Target, the bacterial toxin HicA: MKANPAGIKYAELCKVCDDYFGKPTQKSTSHRRYKTPWPGDPRVNIQNKNRMAKPYQVKQVLKAIQLLAGG

Starting nanobody, numbered sequentially along its chain: QVQLQESGGGLVQAGGSLRLSCAASERSISDYLLGWYRQAPGKEREFVATIIEYHMISYADSVKGRFTISRDNAKNTVYLQMNSLKPEDTAVYYCAAYSRRGGESYNYWGQGTQVTVSS

Modelled complex:
């Protein structure tokens, strides 16, 4: 699973987002939205797909964390 | 404070391989976003690869398929395996660790290791 974001569980992505972006601004059993310190994209939205994260959302979260780390 | 020390750089011919290591001390790497960045002369530092403890991995497009980031928590070390090296990969490579607590960012950088790829 070292190179494939499709192998990331939704719960794992939730914990990462909580650690880096804090409490979600919108939360349901299948969806979370997190506030970012910048306007617009990348946004941090994650969805539960059969207990797994969507690969493109994992990539978007990593991009967002890179912007946090770059500052 | 985590402290980072890179090693494994050197001179290599195009098409060759190098493995960079980043040894961490004073803190465990298990709670950090770990990454590799590089800076060529006269250019801005650019992202190369990142890894988080859940095996979330991302690469810059320019290195995807050629470079592999990995970590060994028992050795408190992060690695960058660089294959199929090209002259444009020539740069100082930096290891970085990032964490955020309560809205505060904490960035830690190593001193860098030189990689030179000759044609």
């Amino acid at each position: 699973m070292k190179a494939n974001p499709a192998g990331i569980k939704y719960a794992e992505l939730c914990k990462v987002c909580d650690d880096y972006f804090g409490k979600p601004t919108q939360k349901s059993t299948s969806h979370r939205r997190y506030k970012t310190p910048w306007p617009g994209d990348p946004r941090v939205n994650i969805q539960n797909k059969n207990r797994m994260a969507k690969p493109y959302q994992v990539k978007q979260v990593l991009k967002a964390i890179q912007l946090l780390a770059g500052g | 404070q985590v402290q980072l020390q890179e090693s494994g750089g050197g001179l290599v011919q195009a098409g060759g391989s190098l493995r960079l290591s980043c040894a961490a001390s004073e803190r465990s790497i298990s709670d950090y976003l770990l990454g590799w960045y590089r800076q060529a002369p006269g250019k801005e530092r650019e992202f190369v690869a990142t890894i988080i403890e859940y095996h979330m991995i991302s690469y810059a497009d320019s290195v995807k398929g050629r470079f592999t980031i990995s970590r060994d928590n028992a050795k408190n070390t992060v690695y960058l395996q660089m294959n199929s090296l090209k002259p444009e990969d020539t740069a100082v490579y930096y290891c970085a660790a990032y964490s955020r607590r309560g809205g505060e960012s904490y960035n830690y950088w190593g001193q860098g290791t030189q990689v030179t790829v000759s044609s």

All structures and binding effects described here are computed predictions rather than measurements.

Q: Would a nanobody with asparagine in place of Ile52, phenylalanine in place of Tyr98 and threonine in place of Asn107 be a stronger or a weaker candidate for binding HicA?

A: Weaker, the prediction says. In the starting design, Ile52 in CDR2 rests on the target's Leu62. In CDR3, Tyr98 lies against target Tyr20, Leu68 and Ala69, and Asn107 hydrogen-bonds to the backbone of that alanine. The mutant has no reliable modelled pose, so which contacts suffer is unknown. The starting design stays.

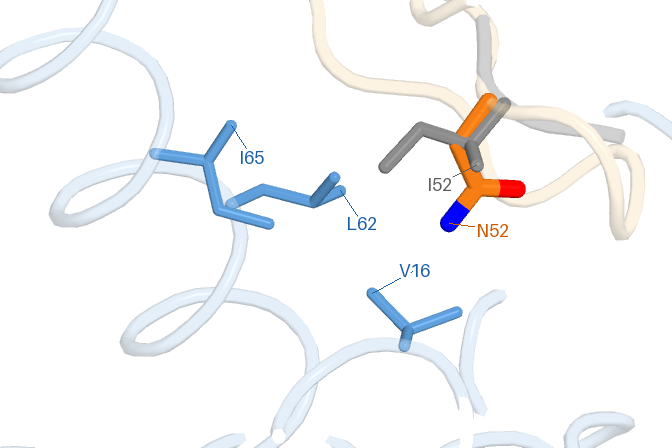
Asparagine in place of Ile52, overlaid on the earlier pose, with the old side chain gray, the new one orange and target Val16, Leu62 and Ile65 blue. Only one of the repeated predictions is pictured each time, with dashes for its possible hydrogen bonds; the text follows the consensus of the predictions, so the two can differ.

Q: Do isoleucine in place of Leu33, phenylalanine in place of His55 and threonine in place of Ser99 make a better or a worse binder?

A: A worse one is predicted, and the swaps are dropped. Leu33 in CDR1 sits against target Ile65, while His55 and Ser99 only graze target Ile8 and Tyr20, respectively. Isoleucine and threonine branch close to the backbone and might disturb their loops, but the mutant's placement is too uncertain to tell.

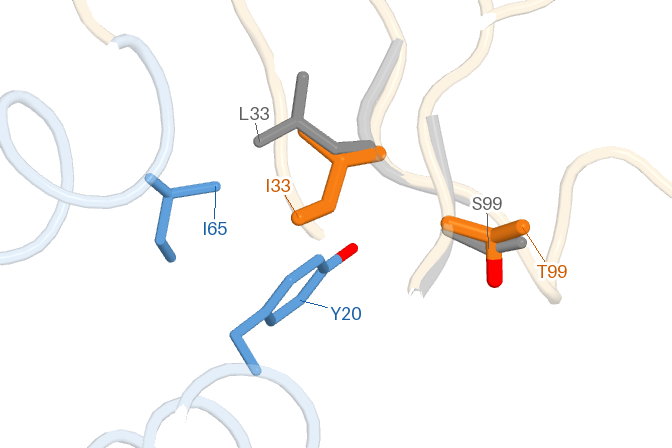
Isoleucine in place of Leu33 and threonine in place of Ser99, overlaid on the earlier pose beside target Tyr20 and Ile65.

Q: Do glycine in place of Ser58 and aspartate in place of Asn107 leave binding unchanged?

A: No, predicted binding goes down, so the starting design stands. Ser58 touches target Leu62 and hydrogen-bonds to target Gln66, and glycine has no side chain for either job. Aspartate lacks the amide with which Asn107 can donate a hydrogen bond to the target's backbone. Either loss could matter, though no dependable pose confirms it.

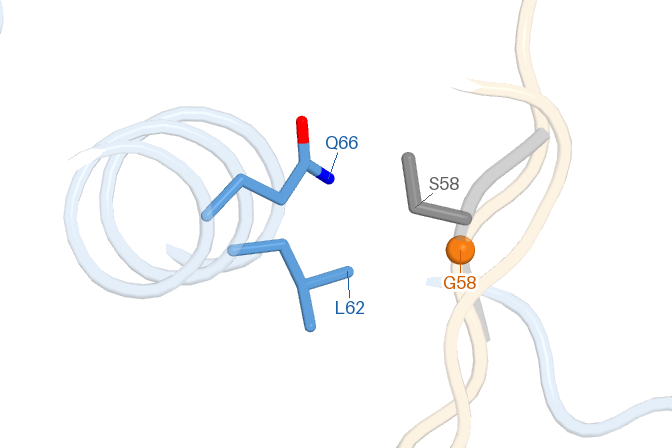
Glycine in place of Ser58, with target Leu62 and Gln66.

Q: How is the favourability of binding affected by isoleucine in place of Leu33 and leucine in place of Met56?

A: It goes down in the model, and neither swap is kept. Met56 reaches a hydrophobic patch formed by target Ile8, Val16 and Leu62. Branched leucine may fit there less well than flexible methionine. However, the mutant cannot be placed with confidence, and the change at position 33, beside target Ile65, could equally be responsible.

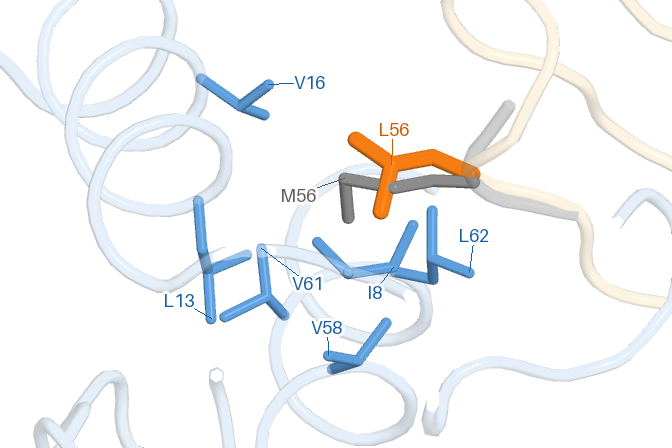
Leucine in place of Met56, overlaid on the earlier pose among target residues including Ile8, Leu13, Val16 and Leu62.

Q: With phenylalanine in place of Tyr54 and glycine in place of His55, does binding survive intact?

A: Yes, and it is predicted to improve. Tyr54 has no lasting contact, whereas Phe54 lies against Glu12, Lys15 and Val16 on a target helix. Without its hydroxyl, the ring may settle more easily on the valine and the carbon stems of the charged residues. Gly55 brushes target Ala3 and Asn4.

The nanobody also shifts. Its Ile52 meets target Tyr20, and its Glu53 forms a salt bridge with target Lys15, although near the like charge of target Asp19. The swaps share the credit, and this mutant becomes the best design so far.

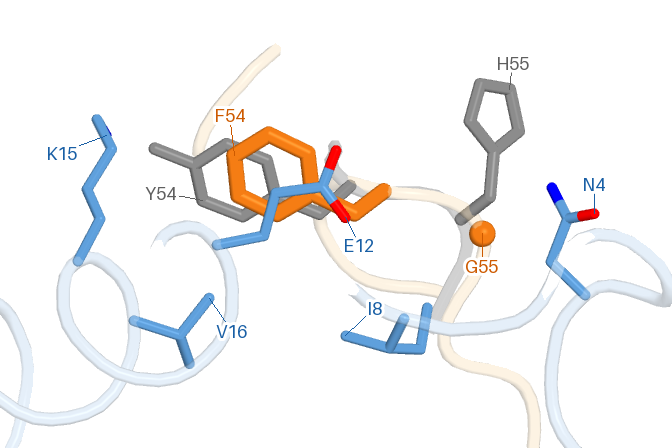
Phenylalanine in place of Tyr54 and glycine in place of His55, with target Asn4, Ile8, Glu12, Lys15 and Val16.

Q: Histidine in place of both Glu53 and Phe54, with threonine in place of Asn107: keep or toss?

A: Toss; predicted binding worsens greatly. Histidine cannot supply the negative charge that pairs with target Lys15, and it offers target Val16 a more polar ring than phenylalanine does. The hydrogen bond to target Ala69 is also at risk. No trustworthy pose emerges to separate these possibilities.

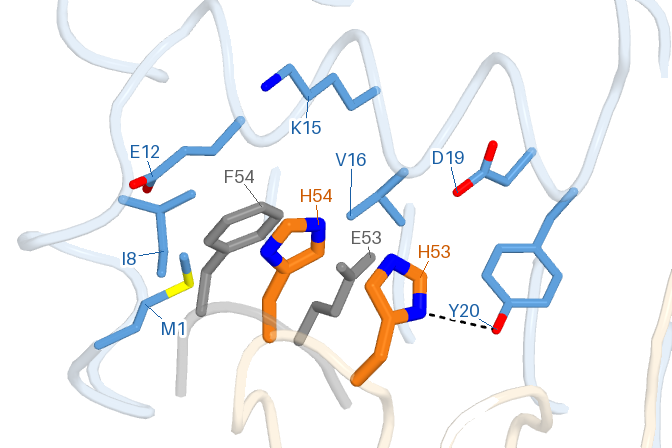
Histidine in place of both Glu53 and Phe54, near target Glu12, Lys15, Val16 and Asp19.

Q: Would glutamate in place of Thr50, threonine in place of Tyr59 and glycine in place of Ser99 give a stronger or a weaker candidate?

A: Much weaker, by prediction, so none carries forward. Thr50 skims target Leu62 and Gln66, Tyr59 leans on target Met1, and Ser99 has no steady partner. A charge beside the target's leucine could be costly, and glycine could loosen CDR3, but both are guesses without a settled pose.

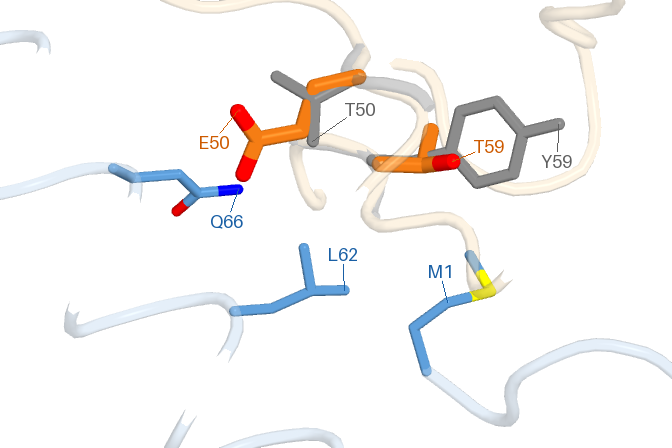
Glutamate in place of Thr50 and threonine in place of Tyr59, overlaid on the earlier pose with target Met1, Leu62 and Gln66.

Q: Is the binder better or worse with tryptophan in place of Thr50, tyrosine in place of Ile57 and methionine in place of Tyr59?

A: Neither; its computed binding stays comparable. Trp50 presses on target Leu62 and Gln66, which threonine hardly reaches, and Tyr57 trades faint contacts for packing against target Lys2. But Met59 and the binder's Lys64 let go of target Met1, Leu33 leaves target Ile65, and Ile52 leaves target Tyr20. Gains and losses appear to cancel, and the swaps are not adopted.

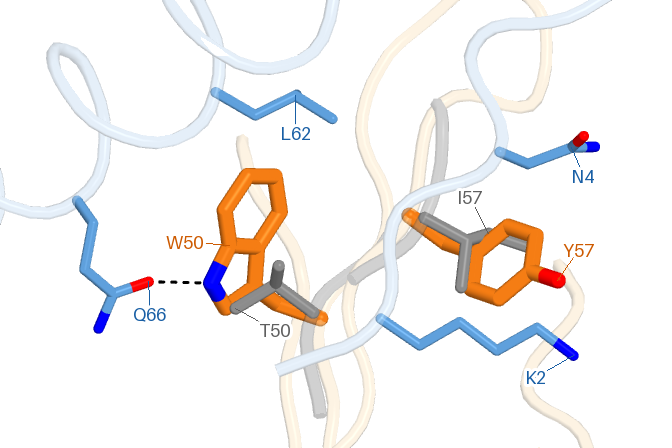
Tyrosine in place of Ile57 and tryptophan in place of Thr50, with target Lys2, Asn4, Leu62 and Gln66.

Q: Is binding unchanged by histidine in place of Phe54 and aspartate in place of Asn107?

A: No, modelled binding falls steeply, and both are discarded. The swaps alter two separate contacts, the ring against target Glu12, Lys15 and Val16 and the hydrogen bond to target Ala69. A more polar ring and a missing donor are plausible causes, though how this mutant sits is unresolved.

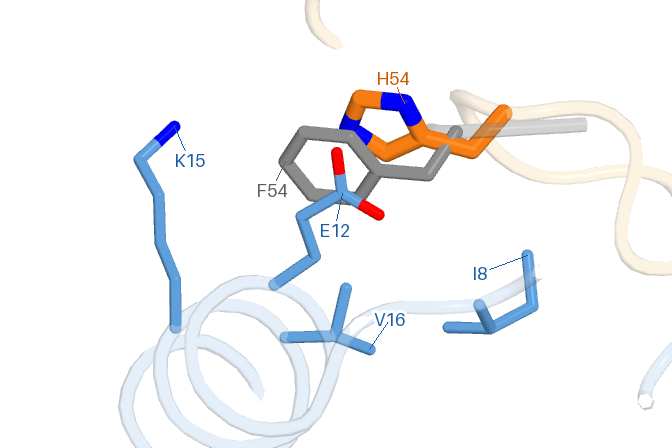
Histidine in place of Phe54, with target Ile8, Glu12, Lys15 and Val16.

Q: What happens to the favourability of binding with methionine in place of Phe54 and phenylalanine in place of Asn107?

A: It is predicted to drop sharply, leaving the best design so far unchanged. Methionine is hydrophobic but has no flat ring to lay on the target helix, and phenylalanine's side chain cannot replace the hydrogen bond to target Ala69. With no credible pose, neither swap can be singled out.

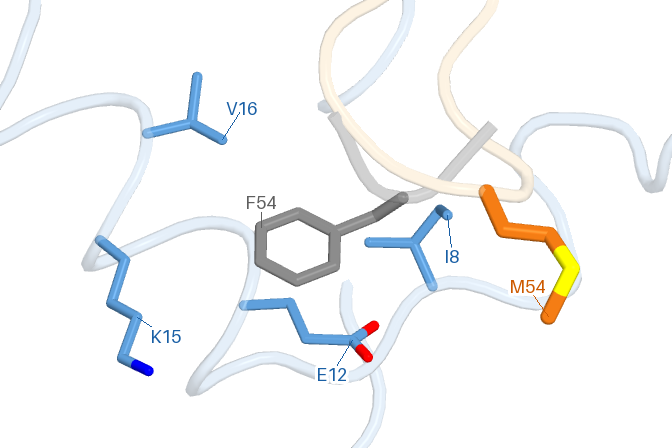
Methionine in place of Phe54, with target Ile8, Glu12, Lys15 and Val16.

Q: Does binding stay intact with lysine in place of Leu33, methionine in place of Phe54 and glutamine in place of Gly55?

A: No, it is expected to weaken greatly, and the mutant is set aside. Leu33 contacts target Ile65 and makes a backbone hydrogen bond to target Tyr20. Lysine brings a charge to that largely nonpolar spot, while CDR2 loses both the Phe54 ring and glycine's flexibility. Any of these might hurt; the new contacts are uncertain.

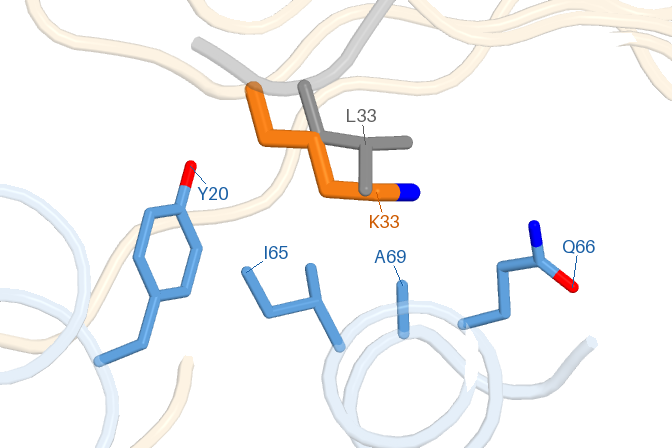
Lysine in place of Leu33, with target Tyr20, Ile65, Gln66 and Ala69.

Q: Tyrosine in place of Phe54 and threonine in place of Ile57: keep or toss?

A: Toss; computed binding is far worse. Ile57 only brushes target Met1 and Leu62, so suspicion falls on the hydroxyl restored to the ring beside target Val16. That fits Tyr54's lack of steady contact in the starting design, but the swaps come together and yield no firm pose.

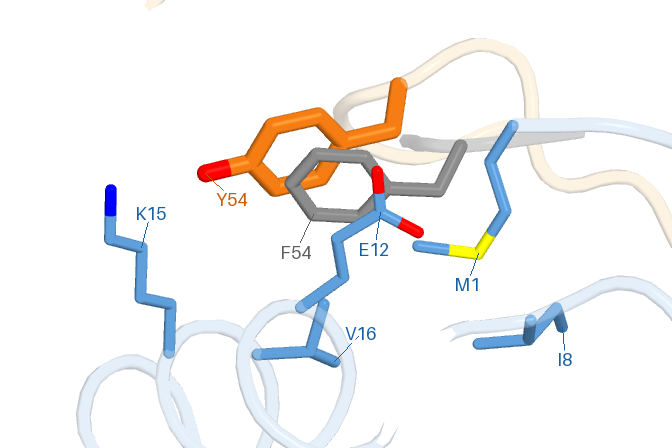
Tyrosine in place of Phe54, near target Ile8, Glu12, Lys15 and Val16.

Q: Would a mutant with arginine in place of Glu53, tyrosine in place of Phe54 and histidine in place of Gly55 be a stronger or a weaker candidate?

A: Weaker, the model suggests, so it is passed over. Arg53 cannot form the salt bridge and merely grazes target Glu12, Lys15 and Val16, while Tyr54 again finds no stable partner. The binder's Ile52, Met56 and Lys64 lose their packing on target Tyr20, Leu13 and Met1, respectively. His55 does rest on target Ile8 and hydrogen-bond to target Glu12, and Leu33 gains packing on target Tyr20, but apparently this is not enough.

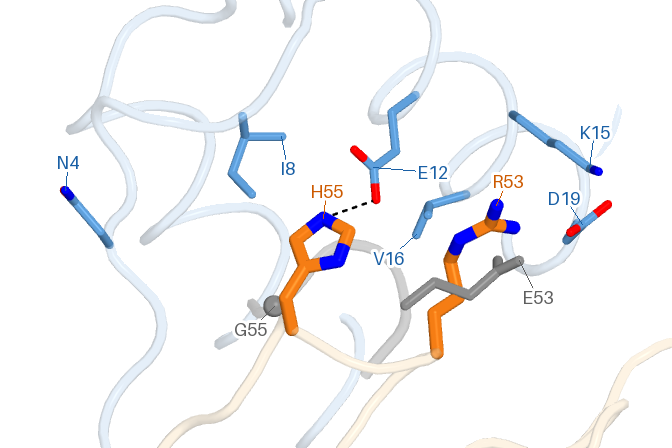
Arginine in place of Glu53 and histidine in place of Gly55, near target Ile8, Glu12, Lys15, Val16 and Asp19.

Q: Do tryptophan in place of Ile52 and leucine in place of Ser58 turn this into a better or a worse binder?

A: A far worse one, by prediction, and neither swap stays. Ile52 fits against target Tyr20 and Leu62, and Ser58 now lightly touches target Met1, Leu62 and Gln66. Two larger side chains may overcrowd the surface around that leucine, although the model offers no clear pose to check.

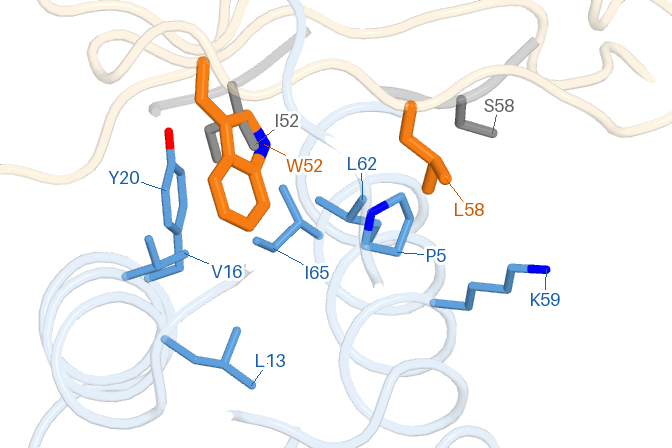
Tryptophan in place of Ile52 and leucine in place of Ser58, near target Val16, Tyr20, Leu62 and Ile65.

Q: Do proline in place of Leu33 and asparagine in place of Phe54 leave binding as it is?

A: No, predicted binding goes down a long way, and both are rejected. Proline restricts the backbone and removes its amide hydrogen, which may break the hydrogen bond to target Tyr20. Small, polar asparagine is unlikely to cover target Val16 as phenylalanine does. The mutant's own contacts cannot be read reliably.

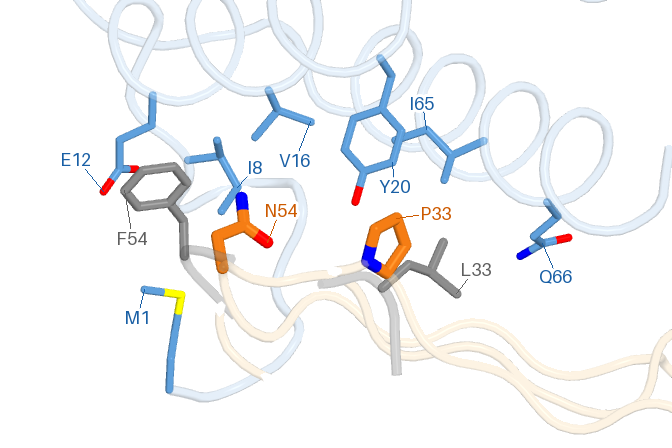
Asparagine in place of Phe54 and proline in place of Leu33, near target Glu12, Val16, Tyr20 and Ile65.

Q: How does the favourability of binding respond to histidine in place of Glu53, tyrosine in place of Phe54 and threonine in place of Asn107?

A: It goes down in the prediction, and the best design so far holds. The salt bridge, ring packing and hydrogen bond to target Ala69 are all at stake, and the pose is doubtful. The earlier mutant that differs only in having histidine at position 54 fares worse still, suggesting that tyrosine is the closer substitute for phenylalanine.

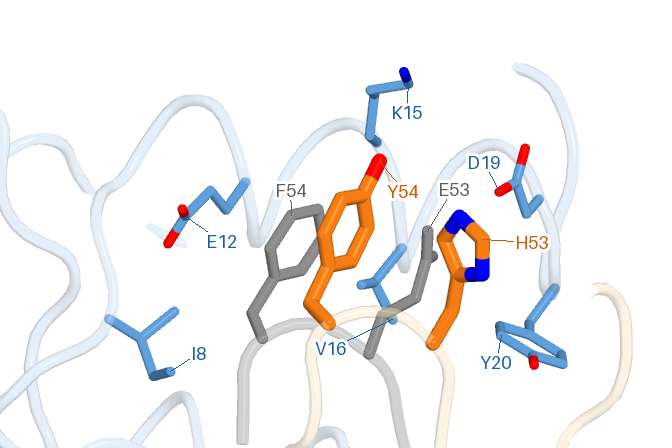
Tyrosine in place of Phe54 and histidine in place of Glu53, near target Glu12, Lys15, Val16 and Asp19.

Q: With histidine in place of Leu33 and leucine in place of both Gly55 and Ile57, does binding survive intact?

A: Yes, and modelled binding improves. His33 gives up leucine's contact with target Ile65 to lie against target Asp19 and Tyr20, hydrogen-bonding to the tyrosine, a double role that suits a polar ring. Leu55 and Leu57 only skim target Met1 and Lys2, respectively.

The pose shifts, and the binder's framework Tyr37 now touches target Ala69 and hydrogen-bonds to the backbones of target Gln66 and Gly70. These gains seem to outweigh Ile52 leaving target Tyr20 and Met56 leaving target Leu13 and Val58. All three swaps enter the best design so far.

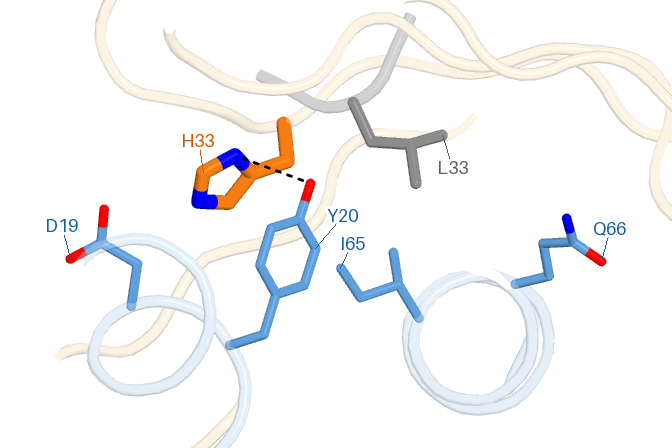
Histidine in place of Leu33, with target Asp19, Tyr20, Ile65 and Gln66.

Q: Leucine in place of His33, glycine in place of Ile52 and aspartate in place of Leu55: keep or toss?

A: Keep; predicted binding improves. Leu33 trades histidine's hydrogen bond for hydrophobic contact with target Tyr20, Ile65 and Ala69, while the binder's Tyr98 loses that alanine. Gly52 gives up isoleucine's contact with target Val16 and just grazes target Tyr20, and Asp55 scarcely reaches target Lys2.

The binder's Glu53 now nestles against target Asp19 and Tyr20, with a backbone hydrogen bond to the latter. Glycine may give CDR2 room to settle there, though its effect is not isolated. All three swaps are retained.

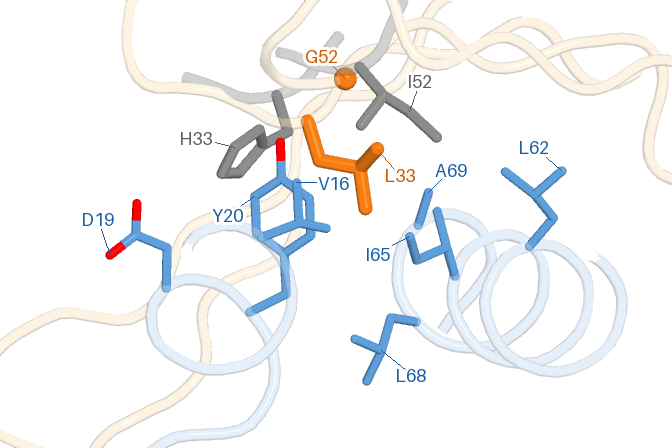
Leucine in place of His33 and glycine in place of Ile52, near target Val16, Asp19, Tyr20, Ile65 and Ala69.

Q: Which design is best overall?

A: This last mutant, which is predicted to bind far better than the starting design, with moderate confidence in its interface. It carries glycine in place of Ile52, phenylalanine in place of Tyr54, aspartate in place of His55 and leucine in place of Ile57, all in CDR2.

Its sequence is: QVQLQESGGGLVQAGGSLRLSCAASERSISDYLLGWYRQAPGKEREFVATIGEFDMLSYADSVKGRFTISRDNAKNTVYLQMNSLKPEDTAVYYCAAYSRRGGESYNYWGQGTQVTVSS

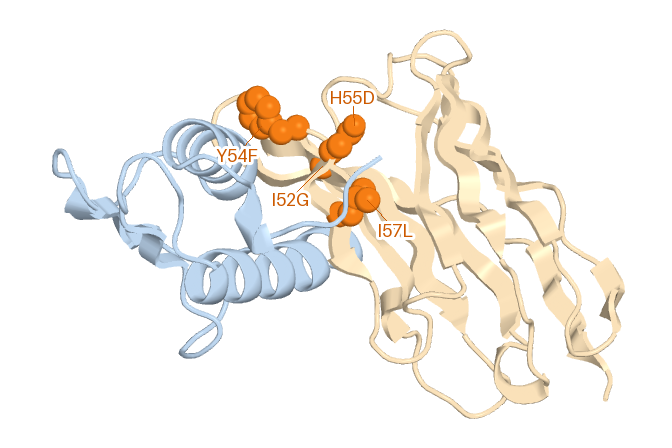
The whole final complex, with the target pale blue, the binder pale orange and side chains that differ from the start as orange spheres.

Q: What does HicA want from a binder?

A: The predictions favour hydrophobic cover for its helices: phenylalanine at binder position 54 against target Glu12, Lys15 and Val16, and methionine at 56 against target Ile8, Leu13, Val16 and Leu62. They also favour surrounding target Tyr20, here with the binder's Leu33, Glu53 and Tyr98; histidine can also serve at 33. The binder's Tyr37, Asn107 and Trp109 supply hydrogen bonds to the backbone near the target's C-terminus. Binder position 52 can be as small as glycine, while 55 accepts quite different residues.

The predictions lean against tyrosine, polar residues or methionine at 54, isoleucine, lysine or proline at 33, added bulk at 52 and 58 together, and replacing Glu53 or Asn107. Because every mutant combines swaps, these preferences are inferred from patterns across mutants.